# Substitutions in a nanobody against an Arthrobacter PASTA domain-containing protein

Target, a PASTA domain-containing protein from Arthrobacter: MAAAAPTAAAIIPATAVIPANVVGMNAEALDDELSLLGFKKVIYNSDTGKTVLLLSNWTVTGIDNAGAEQAVDKAVVVHVTK

Starting nanobody, numbered sequentially along the chain: QVQLQESGGGLEQPGGSLRLSCATSGVTSPIYAQGWYRQAPGKQRELVATFILDEPTEYADFVEGRFTISRDNAKNTVYLQMNGLRPEDTAVYYCHALIAYGNVHSAMRYWGQGTQVTVSS

Predicted complex (target, then binder):
Amino acid sequence: MAAAAPTAAAIIPATAVIPANVVGMNAEALDDELSLLGFKKVIYNSDTGKTVLLLSNWTVTGIDNAGAEQAVDKAVVVHVTK
Amino acid sequence: QVQLQESGGGLEQPGGSLRLSCATSGVTSPIYAQGWYRQAPGKQRELVATFILDEPTEYADFVEGRFTISRDNAKNTVYLQMNGLRPEDTAVYYCHALIAYGNVHSAMRYWGQGTQVTVSS
Repeated sequence: MAAAAPTAAAIIPATAVIPANVVGMNAEALDDELSLLGFKKVIYNSDTGKTVLLLSNWTVTGIDNAGAEQAVDKAVVVHVTK
Repeated sequence: QVQLQESGGGLEQPGGSLRLSCATSGVTSPIYAQGWYRQAPGKQRELVATFILDEPTEYADFVEGRFTISRDNAKNTVYLQMNGLRPEDTAVYYCHALIAYGNVHSAMRYWGQGTQVTVSS
């Protein structure tokens, strides 16, 4: 193979940097940002033990691995409260 | 695995009607919320209407009674009946779902691929 010339088809898992400084954001807004960055799986964990039913009603309290580069097909874990 | 497939978009005149459909497959966990968002060019995606488990259905204020969300559980399909269409309703409409992940305190958000609605004379 011509080792120097990558093709677009060979770049399947991309990475993106998990946003930092997200505490206090509306969870819906953070979900939009993560989608634009290419993250395909986002898990929302409730700090209160209540079920996360509608993201716009929730406020971000944390995000795992903030600032780290991560494969976009790996789940991002977001912590939320009402 | 989970797939949401929208249909029913198209071109319509102001005051006209469209009915959007969202067929759902691959769901093995409880659905916490399911409904519709929209995104116009240059704007953020915004809620239109959604079913919420054990809660009243929620509609965005801009709907103003013109749209009605409904579902047919036998067909695993959610609908958006859009009446009184206006040019500002022009957008890509996305089906969404928020589905239990692991336990009742965790959920994952899913999106369909979108269906275009265009309202112009």

All structures and binding effects are computed predictions, and none comes from experiment.

## 1. L53R

Binder L53, in CDR2, only grazes target L53. Arginine here is predicted to strengthen binding, and the mutant becomes the running best. R53 makes the same marginal contact, so the contacts do not explain the gain.

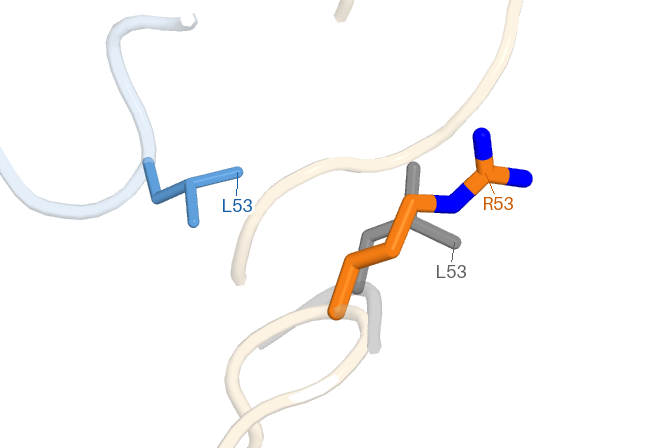
L53R beside target L53, with the old side chain gray, the new one orange and the target residue blue. The close-ups each come from a single predicted structure, whose polar contacts are dashed; only those that persist from model to model count as bonds in the text.

## 2. Y32L and V104E

Y32 in CDR1 rests on target T51 and L53, while the backbone of V104 in CDR3 hydrogen-bonds to target T51. With both substitutions, computed binding goes down sharply. The model cannot place the mutant reliably. Lost aromatic packing or the added charge could be responsible.

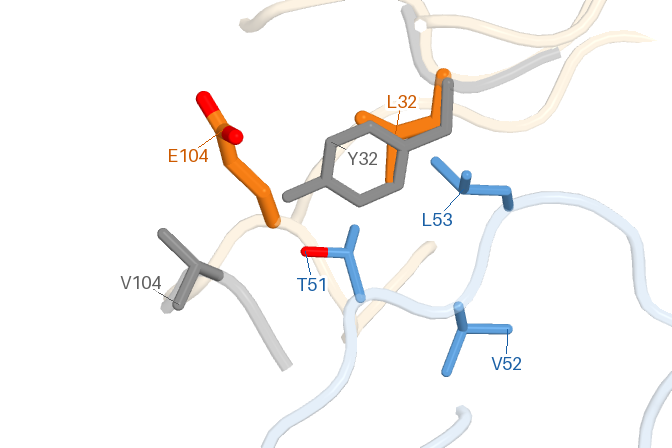
Y32L and V104E laid onto the earlier pose, with target T51, V52 and L53.

## 3. E58D and R109L

E58 in CDR2 lightly touches target L54, and R109 in CDR3 forms a salt bridge with target E28. The mutant is expected to be a much weaker binder. No dependable pose emerges. Leucine cannot pair with the target's acidic helix, a plausible cause, although E58D may contribute.

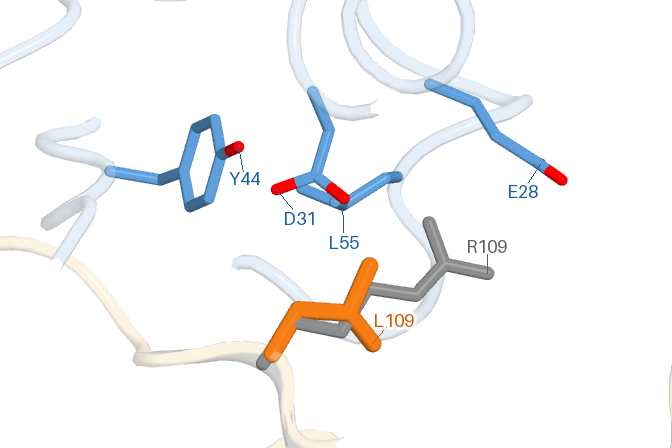
R109L laid onto the earlier pose, with target E28, D31, Y44 and L55.

## 4. L98M

L98 in CDR3 sits against the hydrophobic target residues V52, L53 and L55. Methionine is predicted to weaken binding greatly. The binding mode becomes uncertain, perhaps because a longer, more flexible side chain fits poorly among this design's surrounding residues.

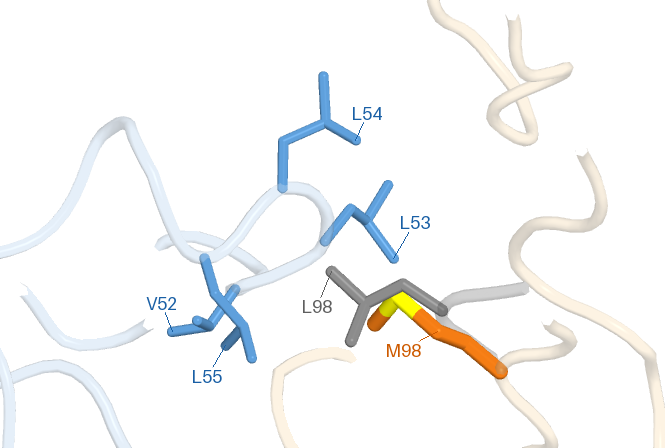
L98M with target V52, L53, L54 and L55.

## 5. Y32L

Binder Y32, which lies against target T51 and L53, now changes alone. The substitution is expected to hurt, and the L53R design remains the running best. The pose is again unresolved, possibly because leucine covers less surface than the ring. The loss is smaller than in mutant 2, suggesting that V104E adds to the damage there.

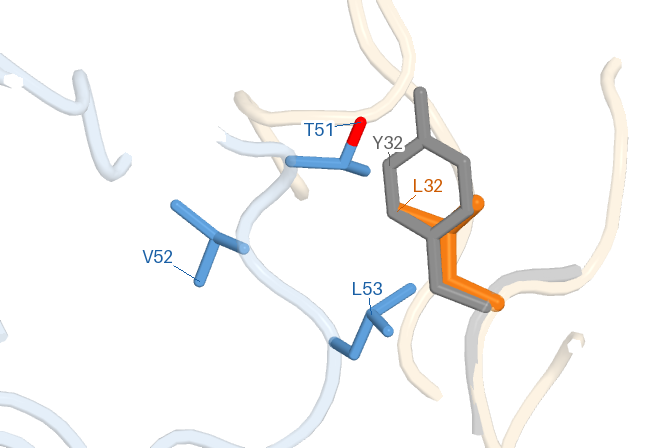
Y32L laid onto the earlier pose, with target T51, V52 and L53.

## 6. Y32L and A33T

In CDR1, Y32 contacts target T51 and L53, and its neighbor A33 just reaches target L53. Computed binding goes up, and both substitutions join L53R in the running best.

L32 keeps the contact with target T51, and T33 hydrogen-bonds to the backbone of target L53. Elsewhere, binder I52 gains packing against target L54, and R109 gains hydrogen bonds to target S35 and the V42 backbone, while binder Y37 loses packing against target E28. Since Y32L alone is unfavorable, A33T accounts for the recovery, perhaps by engaging target L53 where the tyrosine no longer does.

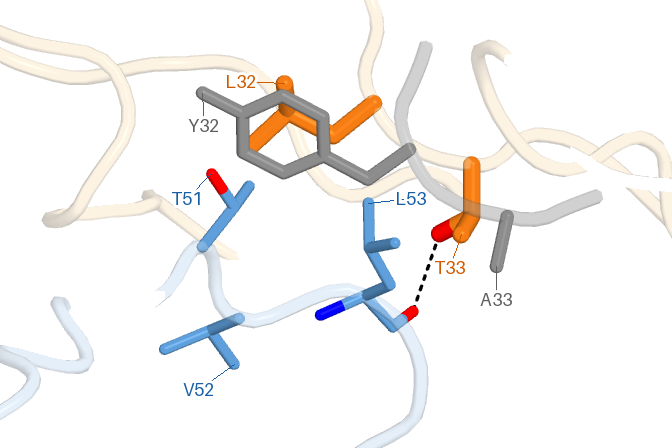
Y32L and A33T with target T51, V52 and L53.

## 7. T50F

T50 in CDR2 makes glancing contact with target L54. The phenylalanine mutant is less likely to bind, by the model. F50 does pack against target L54, so added hydrophobic contact is not sufficient. The ring may crowd its neighbors.

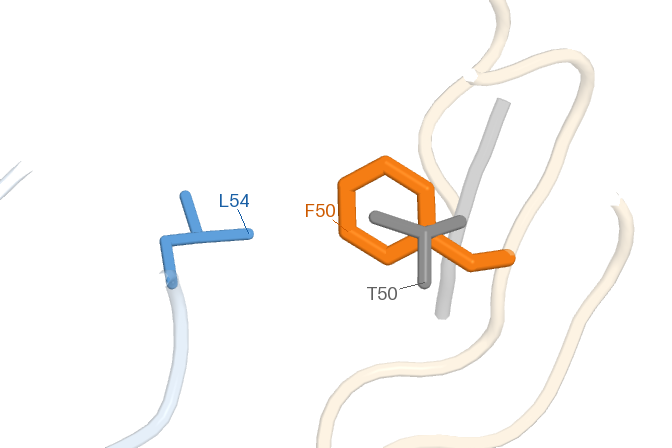
T50F beside target L54.

## 8. E58M and A107L

Binder E58 brushes target L54, and A107 in CDR3 shares a backbone hydrogen bond with Y44 on a target strand. Together the substitutions are predicted to weaken binding substantially. The model finds no convincing placement. Leucine retains the backbone groups, but its bulk may obstruct strand pairing; an effect of E58M cannot be excluded.

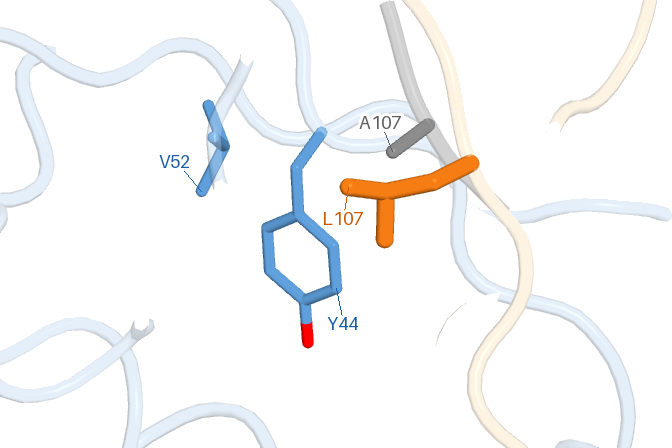
A107L with target Y44 and V52.

## 9. Y101K

Y101 in CDR3 lies against target I43. Computed binding drops steeply with lysine. K101 still contacts target I43, but hydrogen bonds disappear between binder T33 and target L53, and between binder V104 and target T51. A flexible, charged side chain probably supports this arrangement less well than tyrosine.

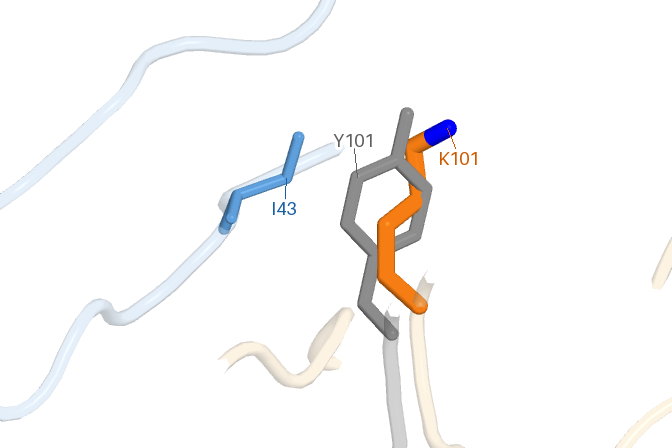
Y101K beside target I43.

## 10. Y101D

Aspartate replaces the same binder tyrosine that covers target I43. The mutant is much less likely to bind, by the model. It has no reliable pose, consistent with a short, charged side chain being a poor partner for isoleucine.

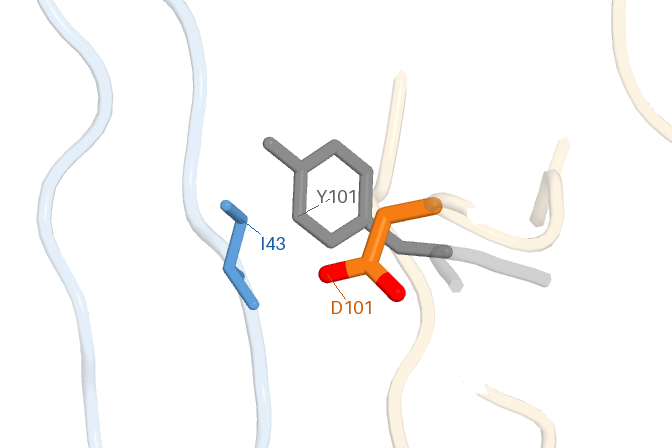
Y101D beside target I43.

## 11. L98V

Binder L98 spans target V52, L53 and L55. Shortening it to valine is expected to hurt. V98 only skims target V52 and L53, and is apparently too short to reach L55. Binder R109 moves onto target L55, giving up its packing with D31 and its hydrogen bonds to S35 and V42. New packing between binder L32 and target L53 does not compensate.

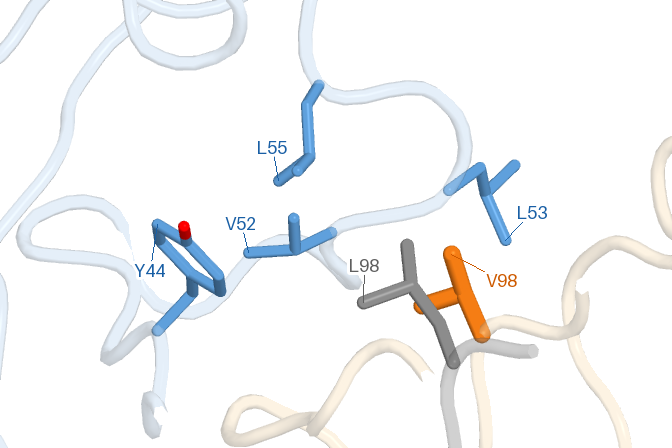
L98V with target Y44, V52, L53 and L55.

## 12. S106V and R109K

In CDR3, S106 touches and hydrogen-bonds to target N45. R109 lies against target D31, V42 and Y44, forming a salt bridge with D31 and hydrogen bonds to S35 and the V42 backbone. Computed binding falls a long way when both change. No trustworthy complex results. Valine lacks the hydroxyl, and lysine keeps the charge without arginine's flat array of hydrogen-bond donors, so either loss could matter.

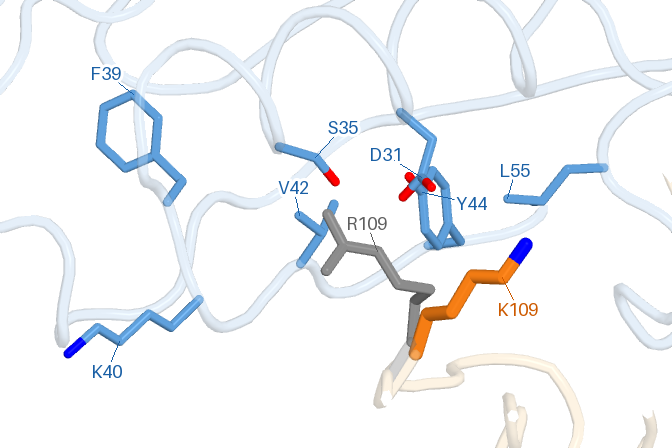
R109K with target D31, S35, V42, Y44 and nearby residues.

## 13. L98M and V104E

Binder L98 rests on target V52, L53 and L55, and the V104 backbone hydrogen-bonds to target T51. This mutant is expected to be a much stronger binder and becomes the running best.

M98 packs against target L55, while E104 only grazes target T51. Framework R45 gains a hydrogen bond to target S35, and binder T33 loses its bond to the target L53 backbone. These contacts do not readily explain so large a gain. Both substitutions appear in earlier unfavorable mutants, so the benefit probably depends on their pairing, on the altered CDR1, or on both.

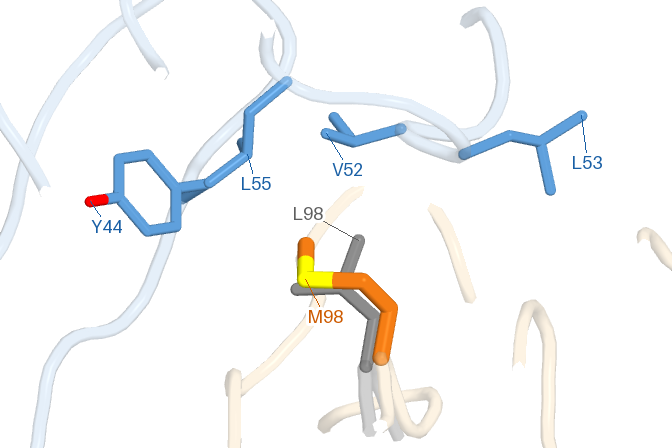
L98M with target Y44, V52, L53 and L55.

## 14. T33Y and Y101W

Binder T33 now packs against target L53, and Y101 against target I43. Enlarging both is predicted to weaken binding markedly. Y33 reaches target L53 and L54, and W101 stays on I43. Binder L47 and M98 gain contacts with target L54 and Y44, respectively, but binder I52 loses target L54. The larger rings may displace better-fitting contacts, though neither can be blamed individually.

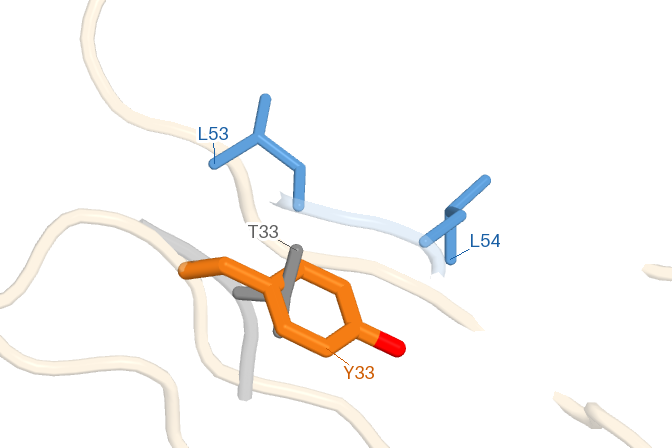
T33Y with target L53 and L54.

## 15. L32M and E104Y

Binder L32 sits against target T51, which E104 touches only lightly. The pair of substitutions is expected to hurt considerably. The model settles on no clear pose. Space near target T51 may be limited in this design, or the glutamate's charge may matter.

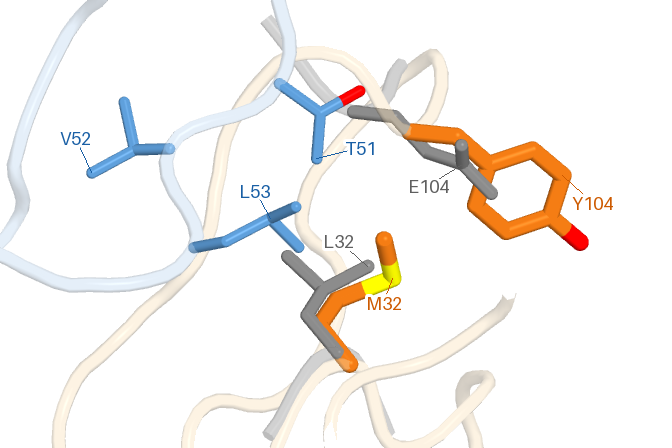
L32M and E104Y laid onto the earlier pose, with target T51, V52 and L53.

## 16. L32E and R53N

Binder L32 packs against target T51, and binder R53 just reaches the same residue. Computed binding goes down by a wide margin. E32 retains the packing, while N53 has no persistent target contact. A carboxylate may be costly beside this largely nonpolar loop, although removing the arginine could also contribute.

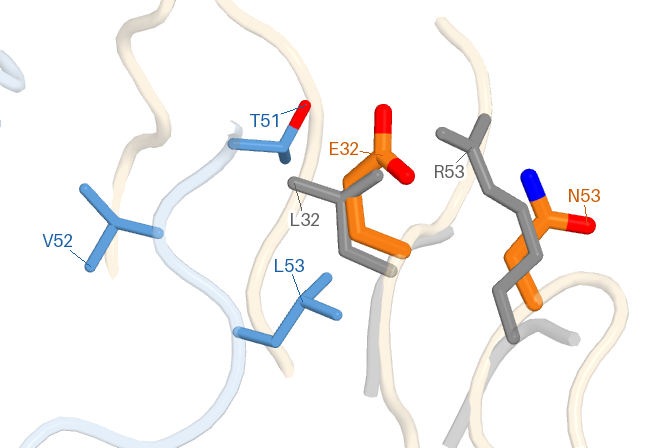
L32E and R53N with target T51, V52 and L53.

## 17. I52A and E104D

I52 in CDR2 covers target L53 and L54, and binder E104 skims target T51. A weaker binder is expected from shortening both. A52 keeps only target L53, D104 brushes target K50, T51 and V52, and binder R53 gains a hydrogen bond to T51. Reduced hydrophobic coverage of target L54 is a likely cause, though I52A is not tested alone.

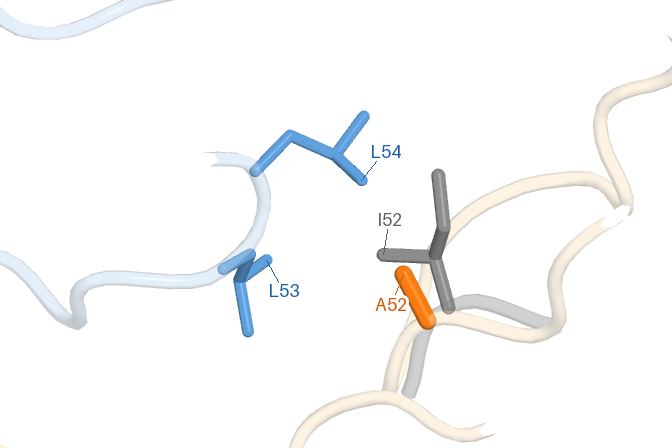
I52A with target L53 and L54.

## 18. S106E

Binder S106 contacts target N45 and hydrogen-bonds to it. Glutamate is predicted to weaken binding, leaving the running best unchanged. E106 preserves both interactions and adds packing against target I43, so the contacts do not account for the loss. Placing a charge beside that nonpolar residue may carry a penalty.

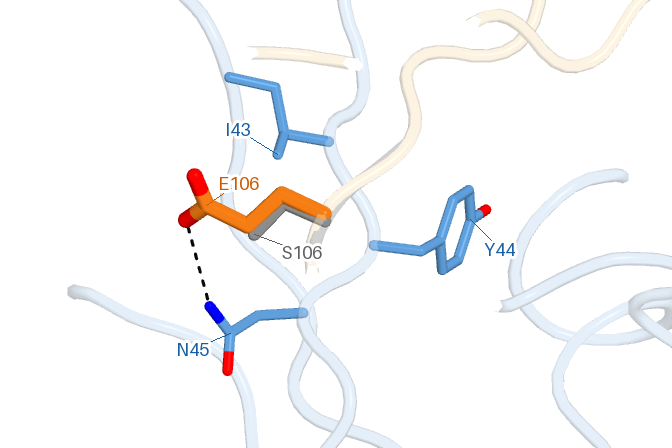
S106E with target I43, Y44 and N45.

## Final design and target preferences

The overall best is mutant 13, carrying Y32L, A33T, L53R, L98M and V104E. It is predicted to bind much more strongly than the starting nanobody, and its interface is modelled with confidence.

Final sequence: QVQLQESGGGLEQPGGSLRLSCATSGVTSPILTQGWYRQAPGKQRELVATFIRDEPTEYADFVEGRFTISRDNAKNTVYLQMNGLRPEDTAVYYCHAMIAYGNEHSAMRYWGQGTQVTVSS

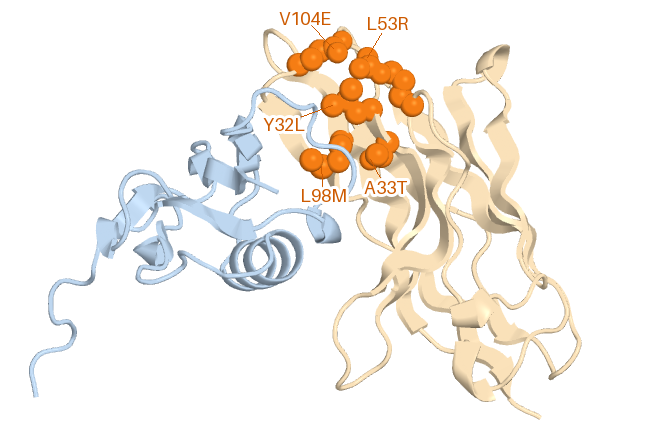
The final complex, with the target pale blue, the binder pale orange and side chains that differ from the start as orange spheres.

The predictions favor a CDR3 that pairs with the target strand, through backbone hydrogen bonds from H105, A107 and R109 to target S46, Y44 and V42, respectively. Small side chains appear to suit this stretch: serine at 106 for target N45, and alanine at 107. Binder Y101 and M108 supply nonpolar cover for target I43.

At the target's acidic helix, the favored design presents arginines. R109 pairs with target D31 and framework R45 with target D32, and both hydrogen-bond to S35. Framework Y37 and W111 add hydrogen bonds to target E28 and D31.

Against target T51 to L55, the model prefers medium-sized, mostly nonpolar binder side chains: L32 together with T33, I52, and M98 in the company of E104. Binder R53 is favored despite little direct contact.

The predictions argue against lysine or aspartate at binder position 101, glutamate at 106, valine at 98 and phenylalanine at 50. Replacing R109 or I52 also looks unfavorable, though that evidence comes from double mutants. Extra contacts do not guarantee better computed binding, and a substitution that hurts alone can belong to a favorable combination.